Substitutions in a minibinder against single-stranded DNA-binding protein

The starting design is a 64-residue helical minibinder: SPLEEQEEMRQNVEQLLRIAARLGEMLKNAPGEERPAMAKLFRLYSEGLARSMAEFREKSAALQ

Its target is single-stranded DNA-binding protein: MAGVNKVMIIGHLGQDPELRTMQNGEGVCSMSVATSESWTDQAGNKVTRTEWHKIVMYRKLAEIAGKYLRKGSQVYIEGKLQTRKWTDQNGVERYVTEIIASSMNMLGGSNQNQAQNNAGKQNESQNNQVMTEEEAREARQVQNNFDDDIPF

Here is the predicted structure of the unmutated complex.
């Protein structure tokens, strides 16, 4: 019996998408999207972790993403995990896990205004605490963390 | 073109509304251990939807 391979992500782009055209003429777009989560540890400290996801999309989704998404944009992605192997220039085999998007929706609002408006919510840790710039330092400094304060 | 852009924004909002209904049902039915994550997902999604609707309304008014 076949399994299920499904992911759902909401996050922010760390840099502008990379749009390219495959040899068969179809568009391909790739991007890195950050997701953050926070919790309180046993000592009462607030801890935040950020995960970076490599997203790939094709055809019309790629066209829309390349046209409208920019560094800092917030998106909702549904897709599946796919791991591929490649060999670097030193002959070392490497693996990368990507999300192949089947659905992408732009979560609106001014991402730049949101970053500028962090002054109104200073303790959102937007600068940083988690992320860090070494993976994203040229592109994604103004990430915004949302706490999950609403239990159901 | 501006009209093409408006139509693409409309389609984005329409899809957001359709998916919001599905996410709301998933949250309603989520087991207790998964509810905090589903609530965060729904909250971020709903906030983004509200912003997208506002942008679409503003764009549509500017084209009138």

The binder lays two helices across the target's strands. Binder I19, L23, M26, L41, L44 and Y45 cover a patch formed by target M8, I10, Y76 and L107. Binder N12, R51, S52 and E55 hydrogen-bond to the target backbone between M106 and G109, while binder E5 and E8 meet a target helix. All structures and binding effects here are computed by a model rather than measured.

1. Problem: Binder I19 rests against target Y76. What does I19K do? Solution: It ranks worse, so the start remains the working design. No reliable pose emerges, but lysine's charge probably suits this aromatic surface less than isoleucine does.

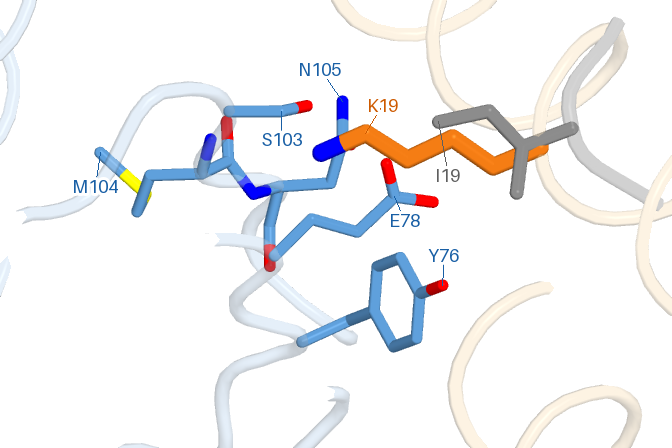
I19K overlaid on the earlier pose near target Y76 and E78, with the old side chain gray, the new one orange and target residues blue. Dashes in these pictures mark polar contacts in a single prediction; the discussion ignores those that don't recur across predictions.

2. Problem: Binder L27 has no consistent target contact. How does L27N fare? Solution: Predicted binding is weaker. The pose is uncertain and contacts offer no explanation, though asparagine may destabilize the helix.

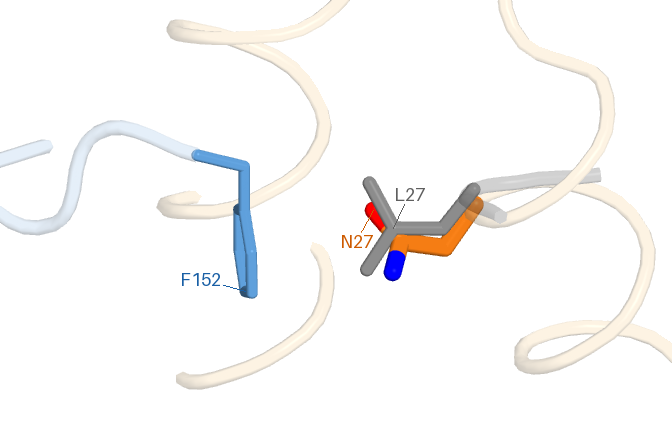
L27N on the earlier pose, with target F152.

3. Problem: Binder R43 also lacks a steady target partner. What follows from R43V? Solution: The design ranks worse. It cannot be placed confidently; perhaps arginine supports the helix better than valine does.

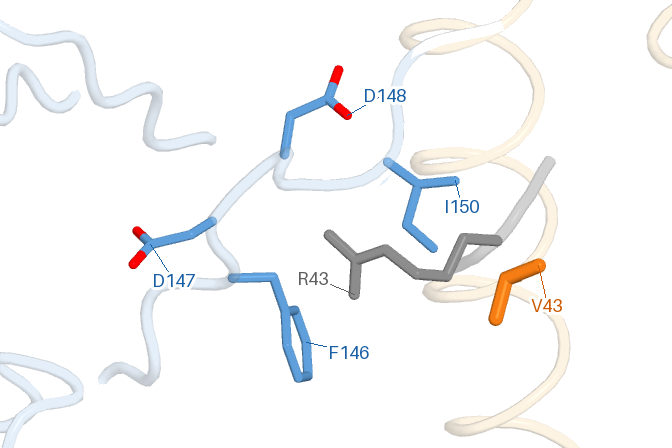
R43V on the earlier pose, with target D147 and D148.

4. Problem: Binder L44 lies against target I10. What is the effect of L44R? Solution: It is predicted to diminish binding. The new contacts are uncertain, but a charge probably fits poorly beside hydrophobic I10.

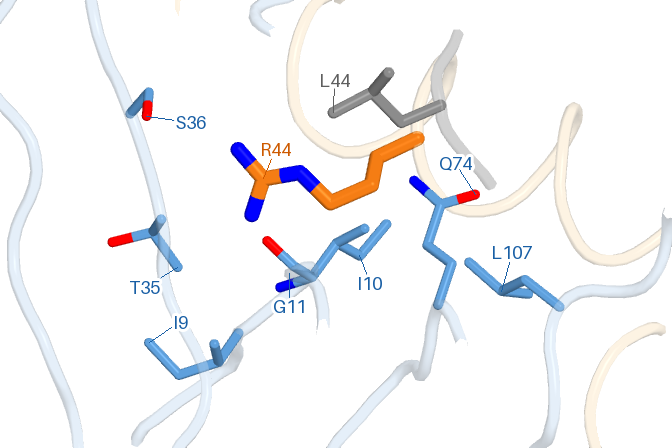
L44R on the earlier pose, with target I10, Q74 and L107.

5. Problem: How does R43W fare, replacing the binder arginine that has no regular target contact? Solution: It is predicted to be damaging. No dependable pose explains why, although valine and tryptophan alike remove a charged, helix-friendly residue.

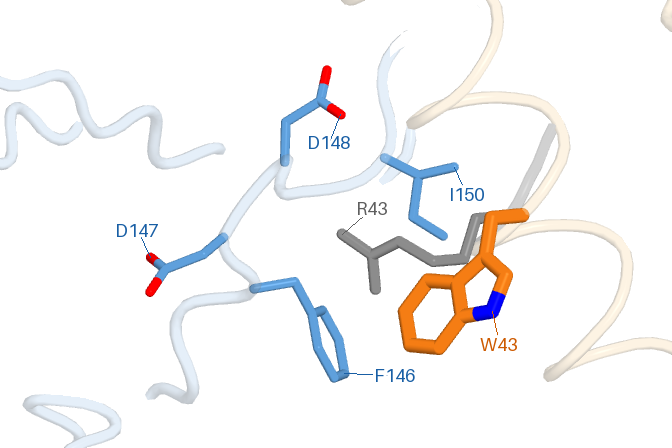
R43W on the earlier pose, with target F146, D147 and D148.

6. Problem: Binder A39 makes no lasting target contact. What does A39Y do? Solution: It ranks worse. With the placement unclear, the loss of helix-favoring alanine is only a possible cause.

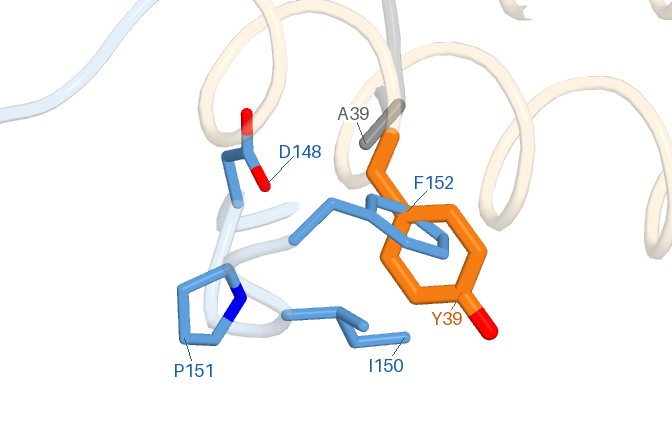
A39Y on the earlier pose, with target I150, P151 and F152.

7. Problem: Binder E8 forms salt bridges with target K60 and K67, touches I64 and Y68, and hydrogen-bonds to Y68. What happens with E8F? Solution: It is predicted to boost binding and enters the working design. In a shifted pose, F8 nestles against target I64, Y68 and M106, while binder R51 leaves target G109. Covering this hydrophobic patch apparently outweighs the salt bridges, which often contribute little when exposed to water.

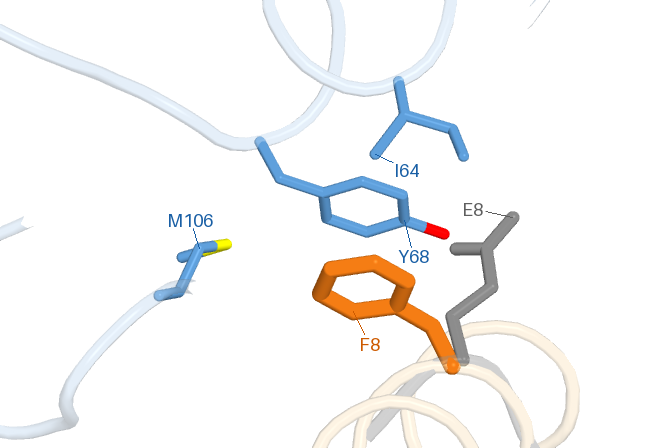
E8F with target I64, Y68 and M106, the old binder overlaid on the new pose.

8. Problem: Binder R51 hydrogen-bonds to target Q74 and the backbone of L107 and G108. How does R51H compare? Solution: Predicted binding weakens. The pose is unresolved, but histidine probably lacks the reach to reproduce arginine's bonds.

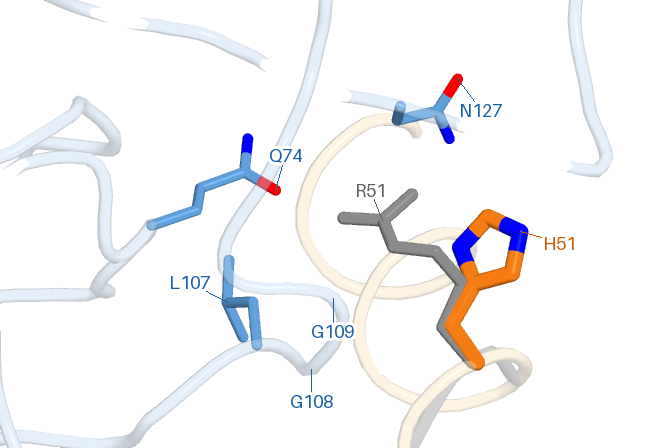
R51H on the earlier pose, with target Q74, L107 and G108.

9. Problem: Binder N12 hydrogen-bonds to the backbone of target M106. What follows from N12F? Solution: The design ranks far worse. It has no trustworthy pose; phenylalanine's side chain cannot supply that bond and may crowd the strand.

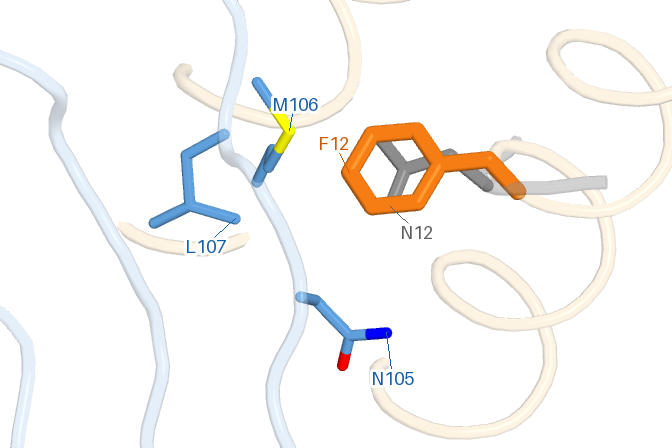
N12F on the earlier pose, with target N105, M106 and L107.

10. Problem: Binder Y45 contacts target I10, Y76 and L107 and hydrogen-bonds to N105. What does Y45F do? Solution: Predicted binding is far stronger, and the working design now carries E8F+Y45F. The ring keeps its packing partners as the pose shifts. Binder N12 gains a hydrogen bond to target N105 and binder L16 reaches target L107, though binder R51 loses its bond to L107. The hydroxyl was probably costly to bury in this largely nonpolar site.

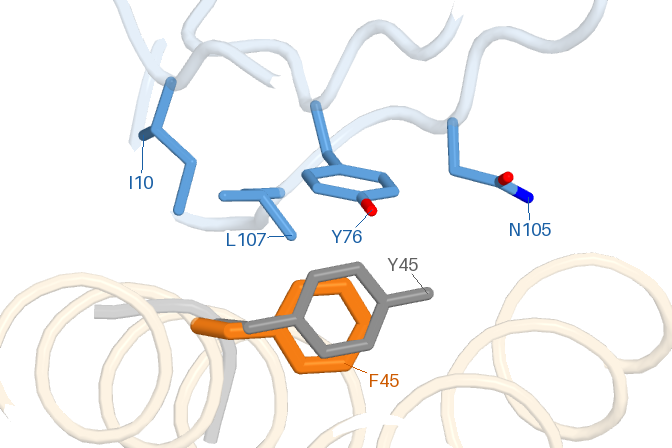
Y45F with target I10, Y76, N105 and L107.

11. Problem: Binder N12 now bonds to target N105 and the M106 backbone. How does N12M fare? Solution: It ranks worse. Methionine only grazes target M106 and F152. The pose shifts, breaking a salt bridge from binder E4 to target K67 and separating binder F8 and F45 from target I64 and I10, respectively. Asparagine's bonds seem to align the wider interface.

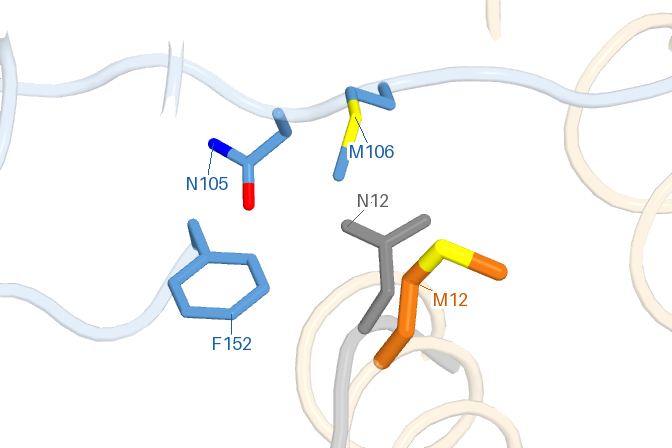
N12M with target N105, M106 and F152.

12. Problem: Binder E5 has no steady target contact in the working design. What is the effect of E5M? Solution: It is predicted to be tolerated, ranking about the same, and is not kept. M5 meets target Y68 in a shifted pose, but this contact apparently adds little.

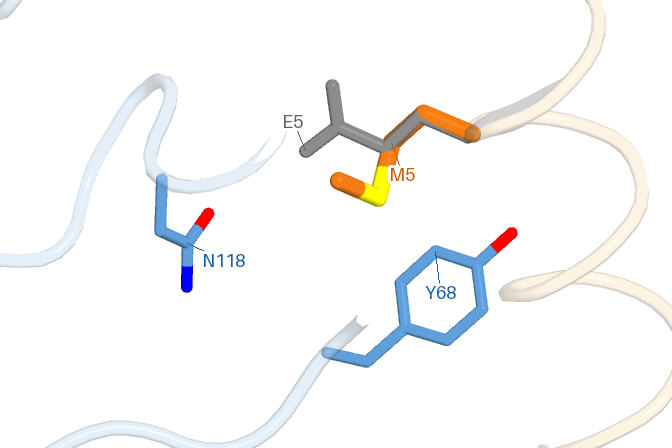
E5M with target Y68 and N118, the old binder overlaid on the new pose.

13. Problem: Binder R51 touches target G108 and hydrogen-bonds to its backbone and to Q74. What happens with R51W? Solution: It is predicted to diminish binding. The pose moves, and tryptophan leans on target G108, G109 and M131 without those bonds. As with histidine, a ring seems a poor substitute for arginine's long polar reach.

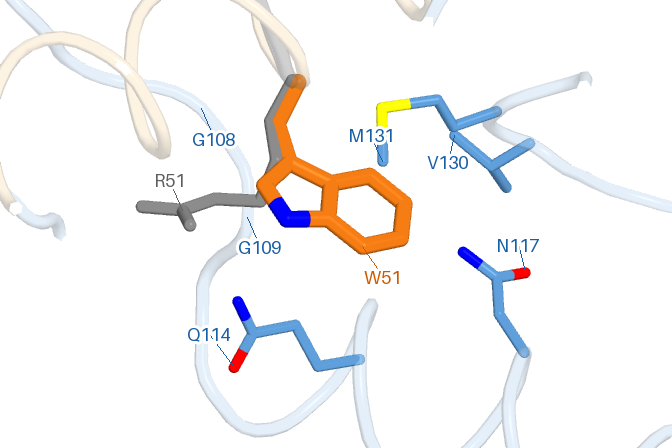
R51W with target G108, G109 and M131, the old binder overlaid on the new pose.

14. Problem: What does N12H do, given binder N12's bonds to target N105 and the M106 backbone? Solution: Predicted binding is weaker. Histidine keeps the backbone bond and touches M106 but loses N105. As the pose shifts, binder E4 and F8 part from target K67 and I64, respectively. Together, the replacements here suggest that a compact amide fits best.

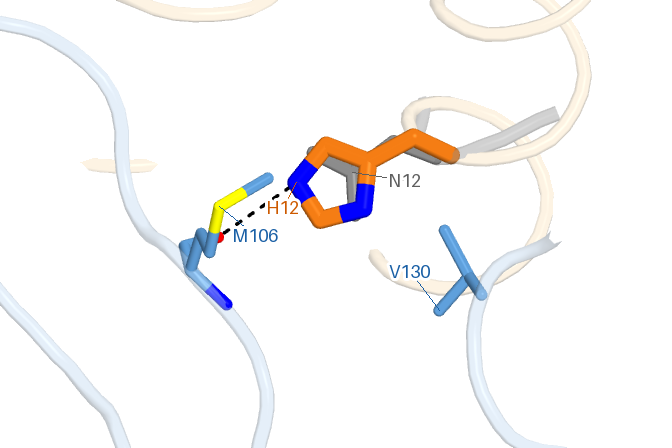
N12H with target M106 and V130, the old binder overlaid on the new pose.

15. Problem: Binder L16 sits against target N105 and L107. How does L16V compare? Solution: It ranks far worse. The binder adopts a different pose, with valine touching only L107. Branching next to the backbone may strain the helix or obstruct its approach to the strand.

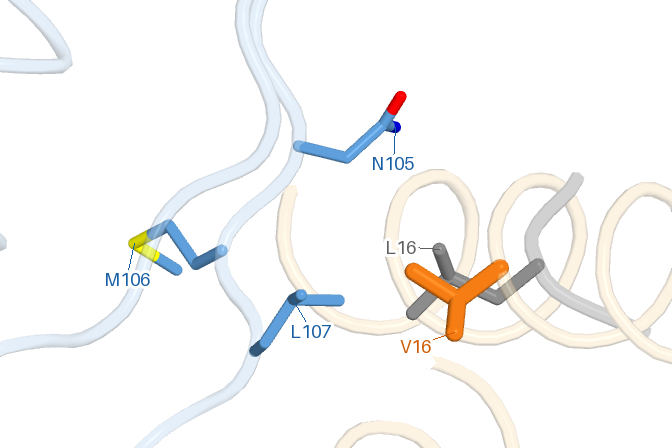
L16V with target N105, M106 and L107, the old binder overlaid on the new pose.

16. Problem: Binder Q15 hydrogen-bonds to target N105. What follows from Q15N? Solution: The ranking is essentially unchanged, and Q15 stays. The shorter amide merely brushes N105 in a shifted pose, suggesting that this bond matters little.

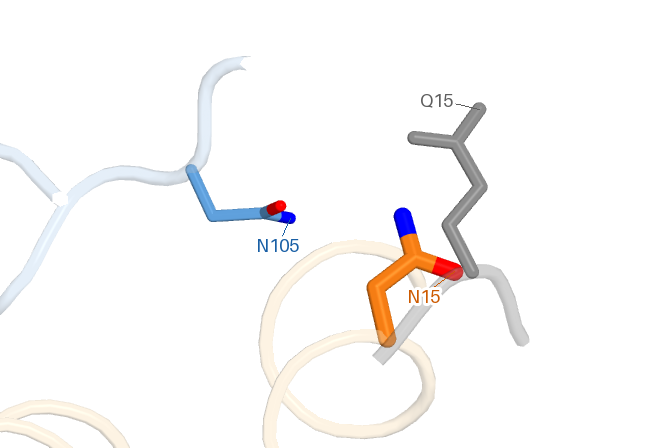
Q15N with target N105.

17. Problem: With binder L16 still against target N105 and L107, what does L16G do? Solution: It is predicted to be advantageous and joins the working design. Glycine scarcely contacts N105, but the pose shifts. Binder N12 adds a backbone hydrogen bond to target N105 and packing against M106, while binder Q15 bonds to target S103. Removing the side chain may let the helix settle closer, which branched valine would not allow.

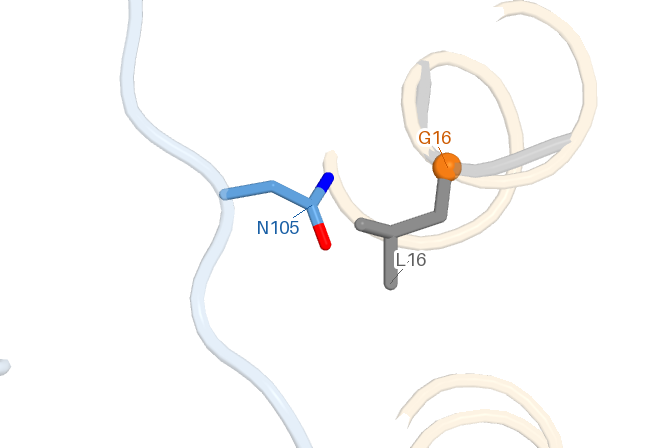
L16G with target N105, the old binder overlaid on the new pose.

The best design, E8F+L16G+Y45F, ranks far better than the start and has a confidently predicted interface: SPLEEQEFMRQNVEQGLRIAARLGEMLKNAPGEERPAMAKLFRLFSEGLARSMAEFREKSAALQ

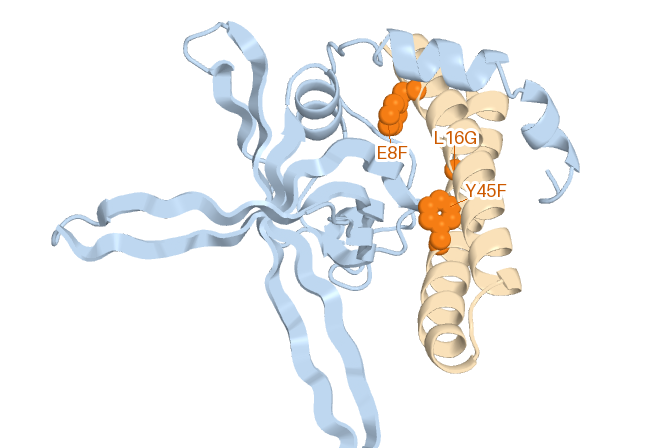
The final complex, with the target pale blue, the binder pale orange and the substitutions E8F+L16G+Y45F as orange spheres.

The predictions favor nonpolar side chains on this target's hydrophobic patches. Binder F8 covers target I64, Y68 and M106, while binder F45, preferred to tyrosine, covers target I10, Y76 and L107. Binder I19, M26 and L41 extend that surface, although the last two were never varied.

Along the target's stretch from S103 to G109, the predictions favor a close polar fit: asparagine at binder position 12, arginine at 51, and glycine at 16, which seems to make room for neighboring bonds. Binder S52 and E55 also bond to this backbone but are untested. Positions 5 and 15 tolerate the substitutions tried.

The predictions disfavor positive charge at binder positions 19 and 44, larger side chains at 12, valine at 16 and rings at 51. They also favor keeping binder L27, A39 and R43, so a residue without steady target contacts is not necessarily free to change.